The starting design is a helical minibinder of 65 residues, set against a CYTH domain-containing protein from Aphidomorpha.

Target sequence: MPRNVEIKARVEDLEAVKQRILALRSNAAYDVCPDTTIMRQKDSFFNLPAGKCGKLKLRQMGLCNELIYYDREESTGPKLSSYNKCQVNEDVEKVLTNALGMWGVVNKERSLIMVGQTRVHFDRVEGLGDFVELEVVLNDSQTVEDGQSIAEDLMSHMGVEEKDLISVAYVNMLV

Starting design: QRPEDVLSPENYEIYEKIRRFAKRAGYGQDPDELRTFVMNQLTELGVAQEEYEDFLDFLFADFYG

Predicted complex (target, then binder):
């Protein structure tokens, strides 16, 4: 089971934050990957039975369709998430919409830069604005506290303050 | 067969970019995460759908033997 520490924050100027991360290339303490990637995602969220906690979403990226159920703690700090997920075909969207109803859709464009063991995501979210998400991939010898320290160090370089942190899923900010 | 013997020169460069980045980002720890990343990147980089299976076969062989 992979172990990751995740933090999300709202930012006013996504490009400025990206440039602060790229500037770490000149600092030998940081291993900034020169390659970047771009991803376009659509997440569709479906209703659950009364009393069921969590979220059921269909994530669509290109030809990939992934159905995900998760129940994540709502906090502004680093958090661990559990997921149940499977690959599905595109017909699932219509099936679940008709069977359960859809209550939210999130469209985003995500850029990714690796810094050391951290995935630094730069999100433009349709209708909401700009966000960053840090995902520290822990190795077997590291604790959650180690991952939190790594994330906090990067947030400092990004100019992200505690007041900028969010614990609410993007879809909940749109409804 | 080796990917450089099967893939076109252009596709081989795409394969190497995806492989290198996926290893760097730690996507190999979860085969479903790797598949999702690979599928997304093939789409973003304009690879024809009929070529996807070759990329997936080579990448999974590289990651999992």
């Amino acid at each position: 089971m992979p172990r990751n520490v995740e933090i999300k924050a709202r930012v006013e100027d996504l490009e400025a934050v990206k440039q602060r991360i790229l500037a770490l290339r000149s600092n030998a303490a940081y291993d900034v990957c020169p390659d970047t990637t771009i991803m376009r995602q659509k997440d569709s969220f479906f209703n659950l039975p009364a009393g069921k906690c969590g979220k059921l979403k269909l994530r669509q990226m290109g030809l990939c369709n992934e159905l995900i159920y998760y129940d994540r703690e709502e906090s502004t700090g680093p958090k661990l998430s559990s997921y149940n997920k499977c690959q599905v075909n595109e017909d699932v969207e219509k099936v679940l919409t008709n069977a359960l109803g859809m209550w939210g859709v999130v469209n985003k464009e995500r850029s990714l830069i690796m810094v050391g063991q951290t995935r630094v995501h730069f999100d433009r979210v349709e209708g909401l604005g700009d966000f960053v998400e840090l995902e520290v991939v822990l190795n077997d010898s590291q604790t959650v506290e180690d991952g939190q320290s790594i994330a906090e160090d990067l947030m400092s370089h990004m100019g992200v303050e505690e007041k900028d942190l969010i614990s609410v899923a993007y879809v909940n900010m749109l409804v | 067969q080796r990917p450089e013997d099967v893939l076109s020169p252009e596709n081989y460069e795409i394969y190497e970019k995806i492989r290198r980045f996926a290893k760097r980002a730690g996507y190999g720890q979860d085969p479903d995460e790797l598949r999702t990343f690979v599928m997304n990147q093939l789409t973003e980089l304009g690879v024809a759908q009929e070529e996807y299976e070759d990329f997936l076969d080579f990448l999974f062989a590289d990651f999992y033997g």

Every structure and every judgement about binding here is computed rather than measured.

The binder lies across several target strands and their adjoining loops. Its first helix brings Phe21, Arg24 and Ala25 against target Met114. Its second rests Phe37 on target Thr37 and Met39, and its third reaches target Leu63. Salt bridges join binder Arg24, Asp30, Glu33 and Glu44 to target Asp31, Lys85, Arg119 and Arg40, respectively. Each round edits the best design so far, called the reference, and is compared with it.

In the event of E44D, the first edit, predicted affinity for the target falls sharply. Glu44, on the binder's second helix, lies against target Ile38 and engages target Arg40 through both a salt bridge and a backbone hydrogen bond. Aspartate keeps the charge but is one methylene shorter, and the variant cannot be placed reliably on the target. The site apparently needs reach as well as charge, and Glu44 stays.

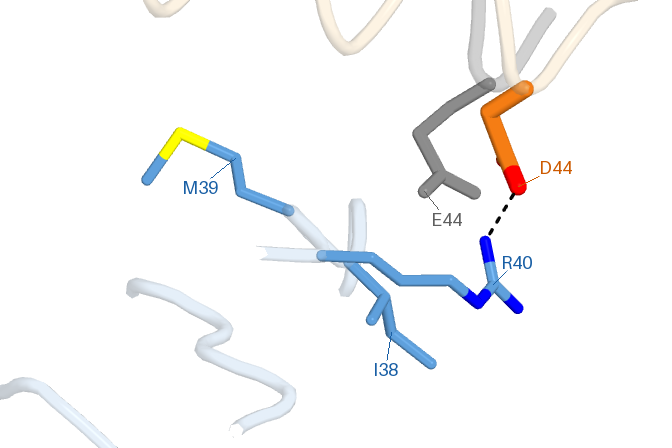
E44D beside target Ile38, Met39 and Arg40, with the old side chain gray, the new one orange and target residues blue. The close-ups each come from a single predicted structure, whose polar contacts are dashed; the description keeps to bonds found in a majority of the models.

With E13D, the binder is predicted to hold the target about as firmly as before. This is the same shortening, but at a first-helix position where neither acid makes a lasting contact, so there is presumably little to lose. The reference is unchanged.

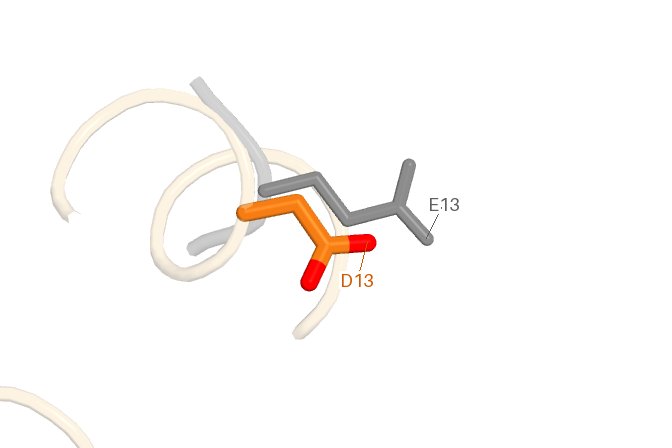
E13D, with no target residue near enough to draw.

E51D is likely, relative to the reference, neutral for binding. Neither side chain engages the target steadily from this spot on the third helix. Binder Thr36 loses touch with target Cys64 at no evident cost, and the edit is not adopted.

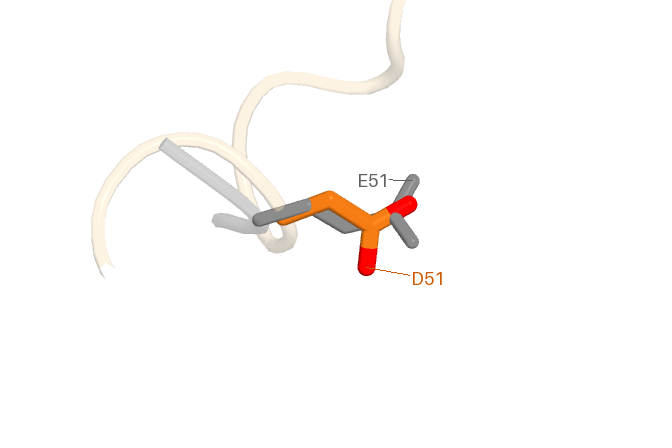
E51D, with no target residue within drawing distance.

After F21W, affinity is expected to decrease. Binder Phe21 fits among target Asp35, Thr37, Leu112 and Met114, whereas the tryptophan variant has no dependable binding geometry. The larger indole may be too bulky for this partly nonpolar patch, and the edit is dropped.

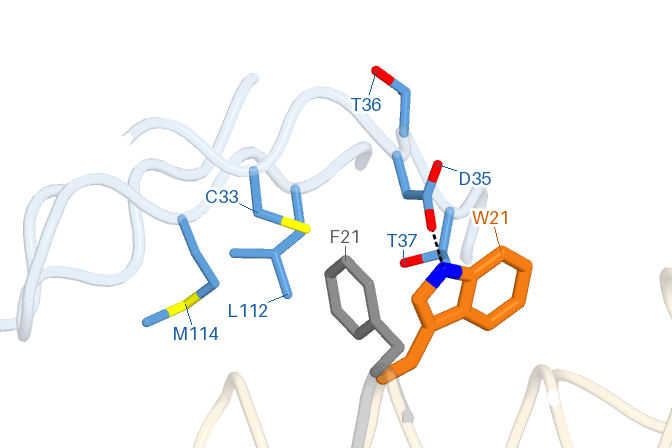
F21W among target Asp35, Thr37, Leu112 and Met114.

With F37D, the modelled hold on the target is far weaker. The binder's phenyl ring covers target Thr37 and Met39 on a strand, and with aspartate in its place no convincing complex emerges. The edit probably both removes nonpolar packing and puts a charge where it would have to shed water without compensation. Phe37 is retained.

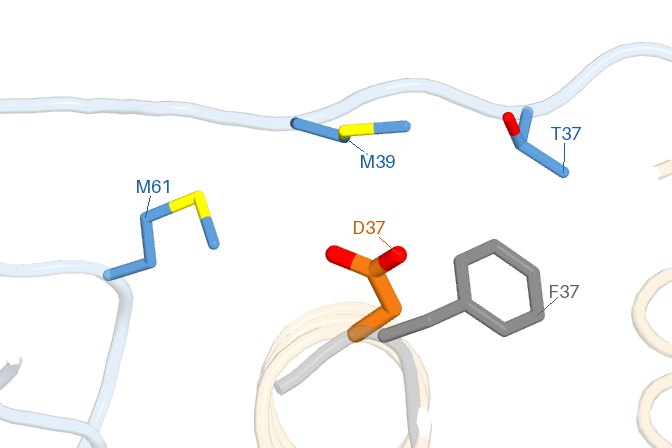
F37D laid onto the reference pose, beside target Thr37, Met39 and Met61.

Q29L is predicted to be detrimental to binding. Gln29, in the loop after the binder's first helix, only grazes target Pro2 and Val137, and leucine merely brushes target Arg3. Meanwhile binder Arg24 loses its hydrogen bond to the backbone of target Gly116. The cost may therefore be indirect, passed from the loop to the helix. The starting design remains the reference.

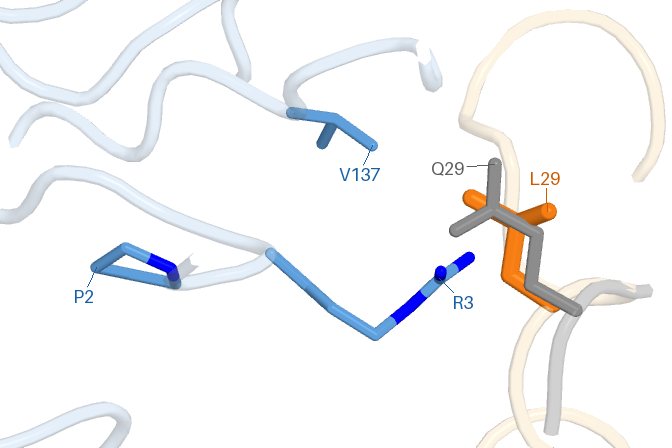
Q29L near target Pro2, Arg3 and Val137.

In the event of F21V+T36S+D54L, computed affinity increases. Binder Val21 still touches target Asp35 but gives up the ring's contacts with Thr37, Leu112 and Met114. Binder Ser36 preserves the hydrogen bond to target Gln87 without threonine's packing against Met61 and Cys64. Position 54, on the third helix, has no stable partner before or after. These contacts do not explain the gain, and no single edit can be credited. All three pass into the new reference.

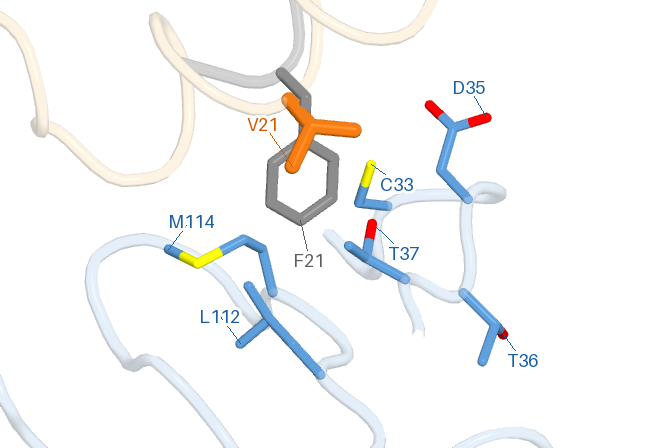
F21V among target Asp35, Thr37, Leu112 and Met114.

With D30K, the binder is expected to grip the target much less firmly. Asp30 in the binder's loop pairs with target Lys85, and the lysine variant finds no trustworthy placement. Reversing the charge plausibly turns an attraction into a repulsion, so Asp30 is kept.

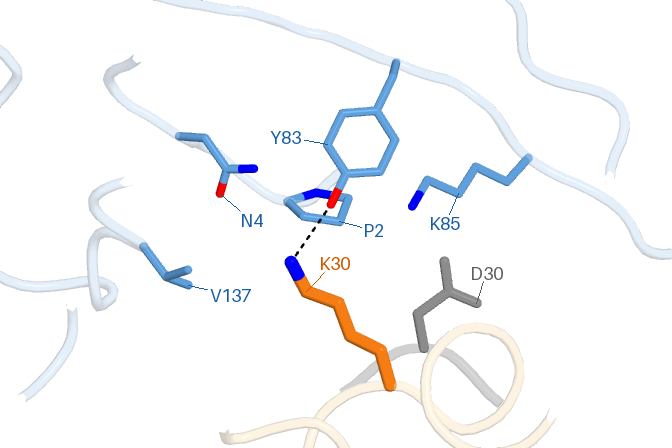
D30K near target Lys85, Tyr83, Pro2 and Asn4.

N40W is likely to harm binding relative to the reference. On the second helix, binder Asn40 sits against target Met39 and Met61, while tryptophan meets Ile38 and Met39. Binder Phe37 also loses target Thr37 and Met39, and binder Val21 loses target Asp35. The large ring seems to prop the surfaces apart, making its own contacts at the expense of others. It is not carried forward.

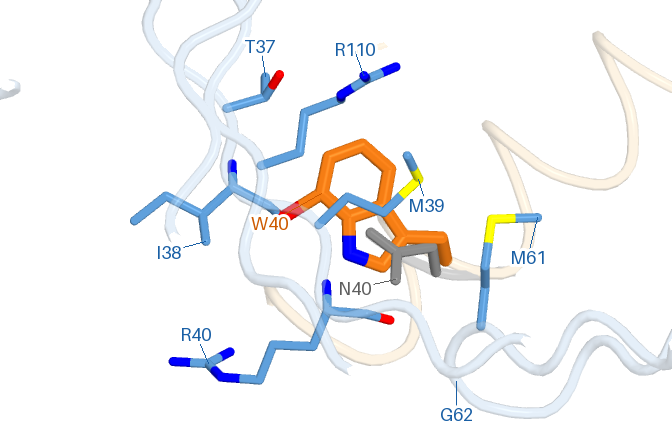
N40W beside target Ile38, Met39 and Met61.

After R20S, affinity will probably decrease. In the reference, Arg20 on the binder's first helix forms a salt bridge with target Asp35. Short, uncharged serine makes no persistent contact, and binder Val21 also parts from Asp35. A new bridge between binder Asp32 and target Lys85 apparently fails to compensate, and Arg20 stays.

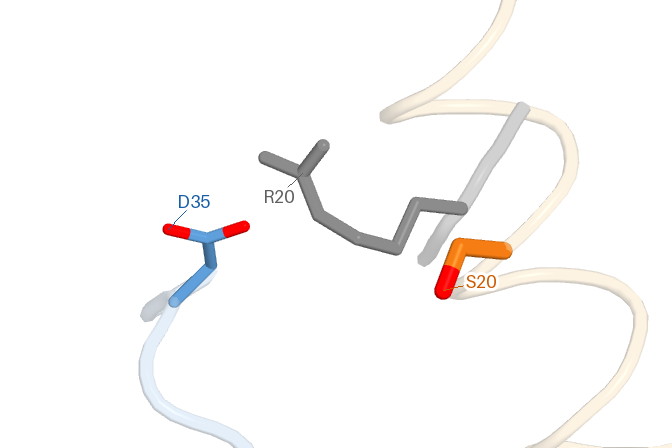
R20S beside target Asp35.

With R24V+A25F+D32T, the predicted hold is far looser. In the reference, binder Arg24 pairs with target Asp31, hydrogen bonds to the backbones of Asp31 and Gly116, and lies along Cys33 and Met114. Binder Ala25 touches target Met114 and bonds through its backbone to Arg119, while binder Asp32 only skims target Glu66, Lys85 and Gln87. The variant yields no reliable complex. Loss of the arginine network and crowding by phenylalanine are both plausible causes, but the three edits cannot be separated, and all are discarded.

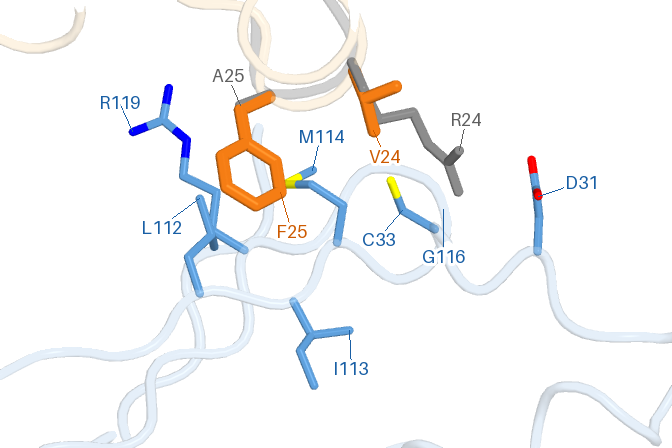
R24V+A25F laid onto the reference pose, near target Asp31, Cys33, Met114, Gly116 and Arg119.

R35Y is predicted to benefit binding. Arg35, on the binder's second helix, has no regular partner, whereas tyrosine settles against target Cys64 and Gln87. A flat, fairly rigid ring probably offers these strand residues a better packing surface than a flexible, charged chain does. Tyr35 joins the reference.

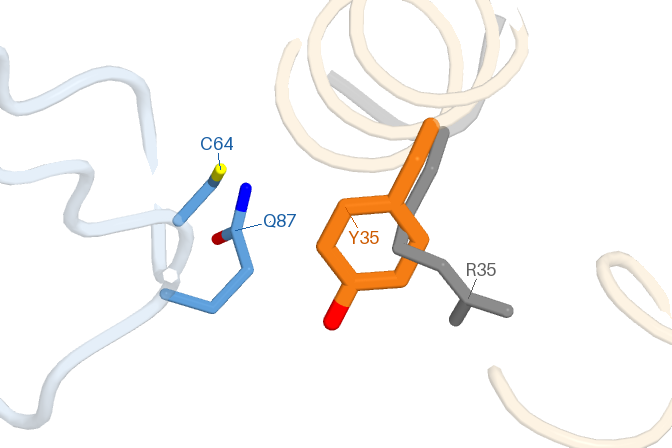
R35Y beside target Cys64 and Gln87.

In the event of N40S, modelled affinity rises. Binder Asn40 at this stage contacts target Met39 and Met61 and hydrogen bonds to the backbone of target Arg40. Serine keeps only Met61. Binder Arg24 also loses target Cys33, and binder Glu44 loses its bond to the Arg40 backbone. The contacts alone do not account for the gain, but together with the tryptophan result it suggests a tight spot where a small residue lets the helix sit more comfortably. Ser40 is carried forward.

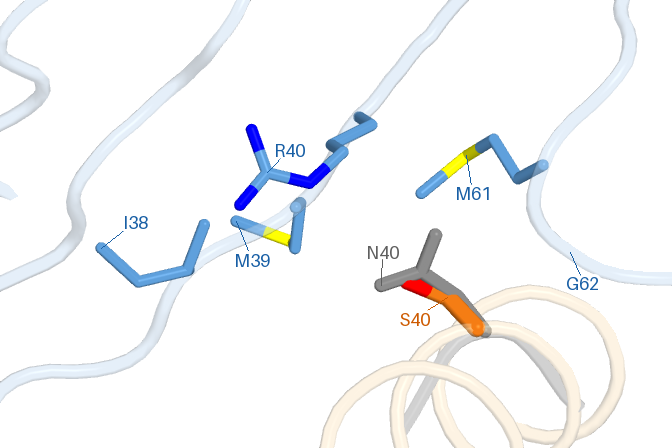
N40S beside target Met39, Arg40 and Met61.

With Q29Y, the binder is expected to hold the target about as firmly as the reference does. Glutamine now rests on target Pro2, and tyrosine does likewise. Added contacts from binder Arg24 to target Cys33 and from binder Asp30 to target Met1 bring no clear advantage. Since leucine fared worse earlier, this loop position may prefer some polarity, though the two edits have different backgrounds. Gln29 remains.

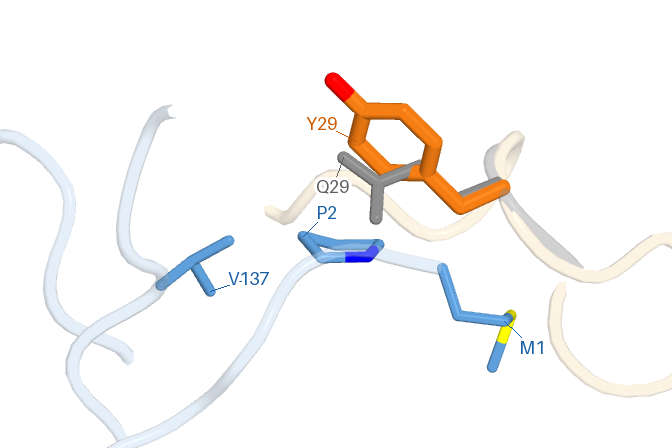
Q29Y near target Met1, Pro2 and Val137.

Y35R is likely detrimental to binding the target. Restoring arginine removes the packing against target Cys64 and Gln87, although binder Arg24 regains target Cys33. The reversal supports the value of the ring, now with Ser40 present, and Tyr35 is kept.

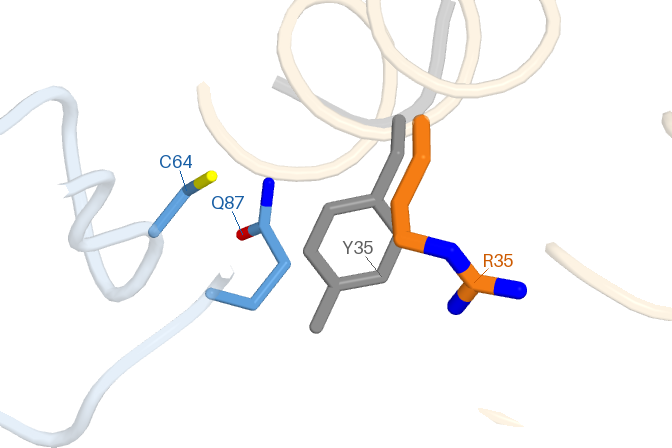
Y35R beside target Cys64 and Gln87.

After T43M, predicted affinity declines. Thr43, on the binder's second helix, meets target Gly62 in a loop, and methionine reaches both Gly62 and Leu63. The wider contact does not explain the decline, though a long, flexible chain may be costly to fit so close to the target's backbone. Thr43 stays.

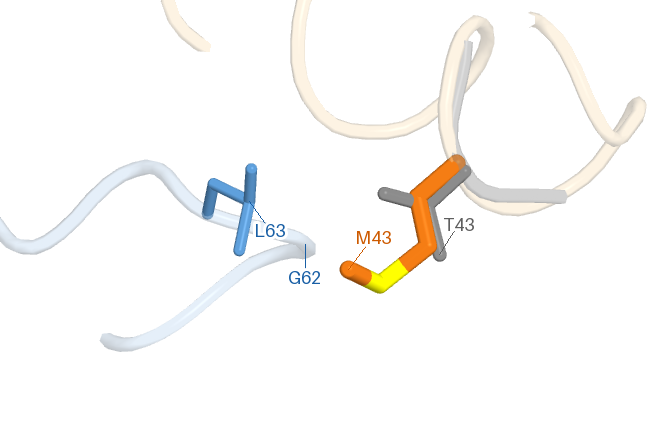
T43M beside target Gly62 and Leu63.

The best design overall is the reference established by N40S, which carries F21V+R35Y+T36S+N40S+D54L. It is predicted to bind far better than the starting design, and its interface is modelled with confidence.

Final design: QRPEDVLSPENYEIYEKIRRVAKRAGYGQDPDELYSFVMSQLTELGVAQEEYELFLDFLFADFYG

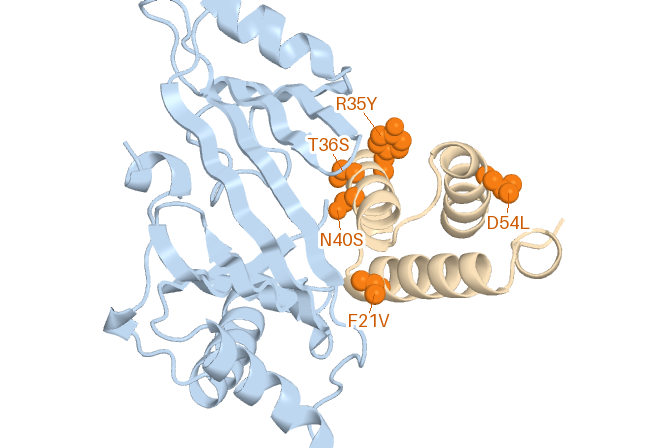
The whole final complex, with the target pale blue, the binder pale orange and the side chains that differ from the start as orange spheres.

Against this target, the predictions favor a closely fitted second helix supported by complementary charges. On that helix they favor an aromatic ring at position 37 over target Thr37 and Met39, tyrosine at 35 against target Cys64 and Gln87, a small serine at 40 beside target Met61, and a compact threonine at 43 by target Gly62. Among the charges, they favor the full reach of Glu44 toward target Arg40, Asp30 opposite target Lys85, and Arg20 opposite target Asp35. Binder Arg24 and Ala25 near target Met114 are worth preserving, and Val21, Ser36 and Leu54 worth adopting, though each set is supported only as a group. Binder positions 13 and 51 accept either acid. The predictions argue against shortening or reversing the salt-bridging side chains, putting an acid at 37 or leucine at 29, and adding bulk at 21, 40 or 43, even where the larger residue reaches a new part of the target.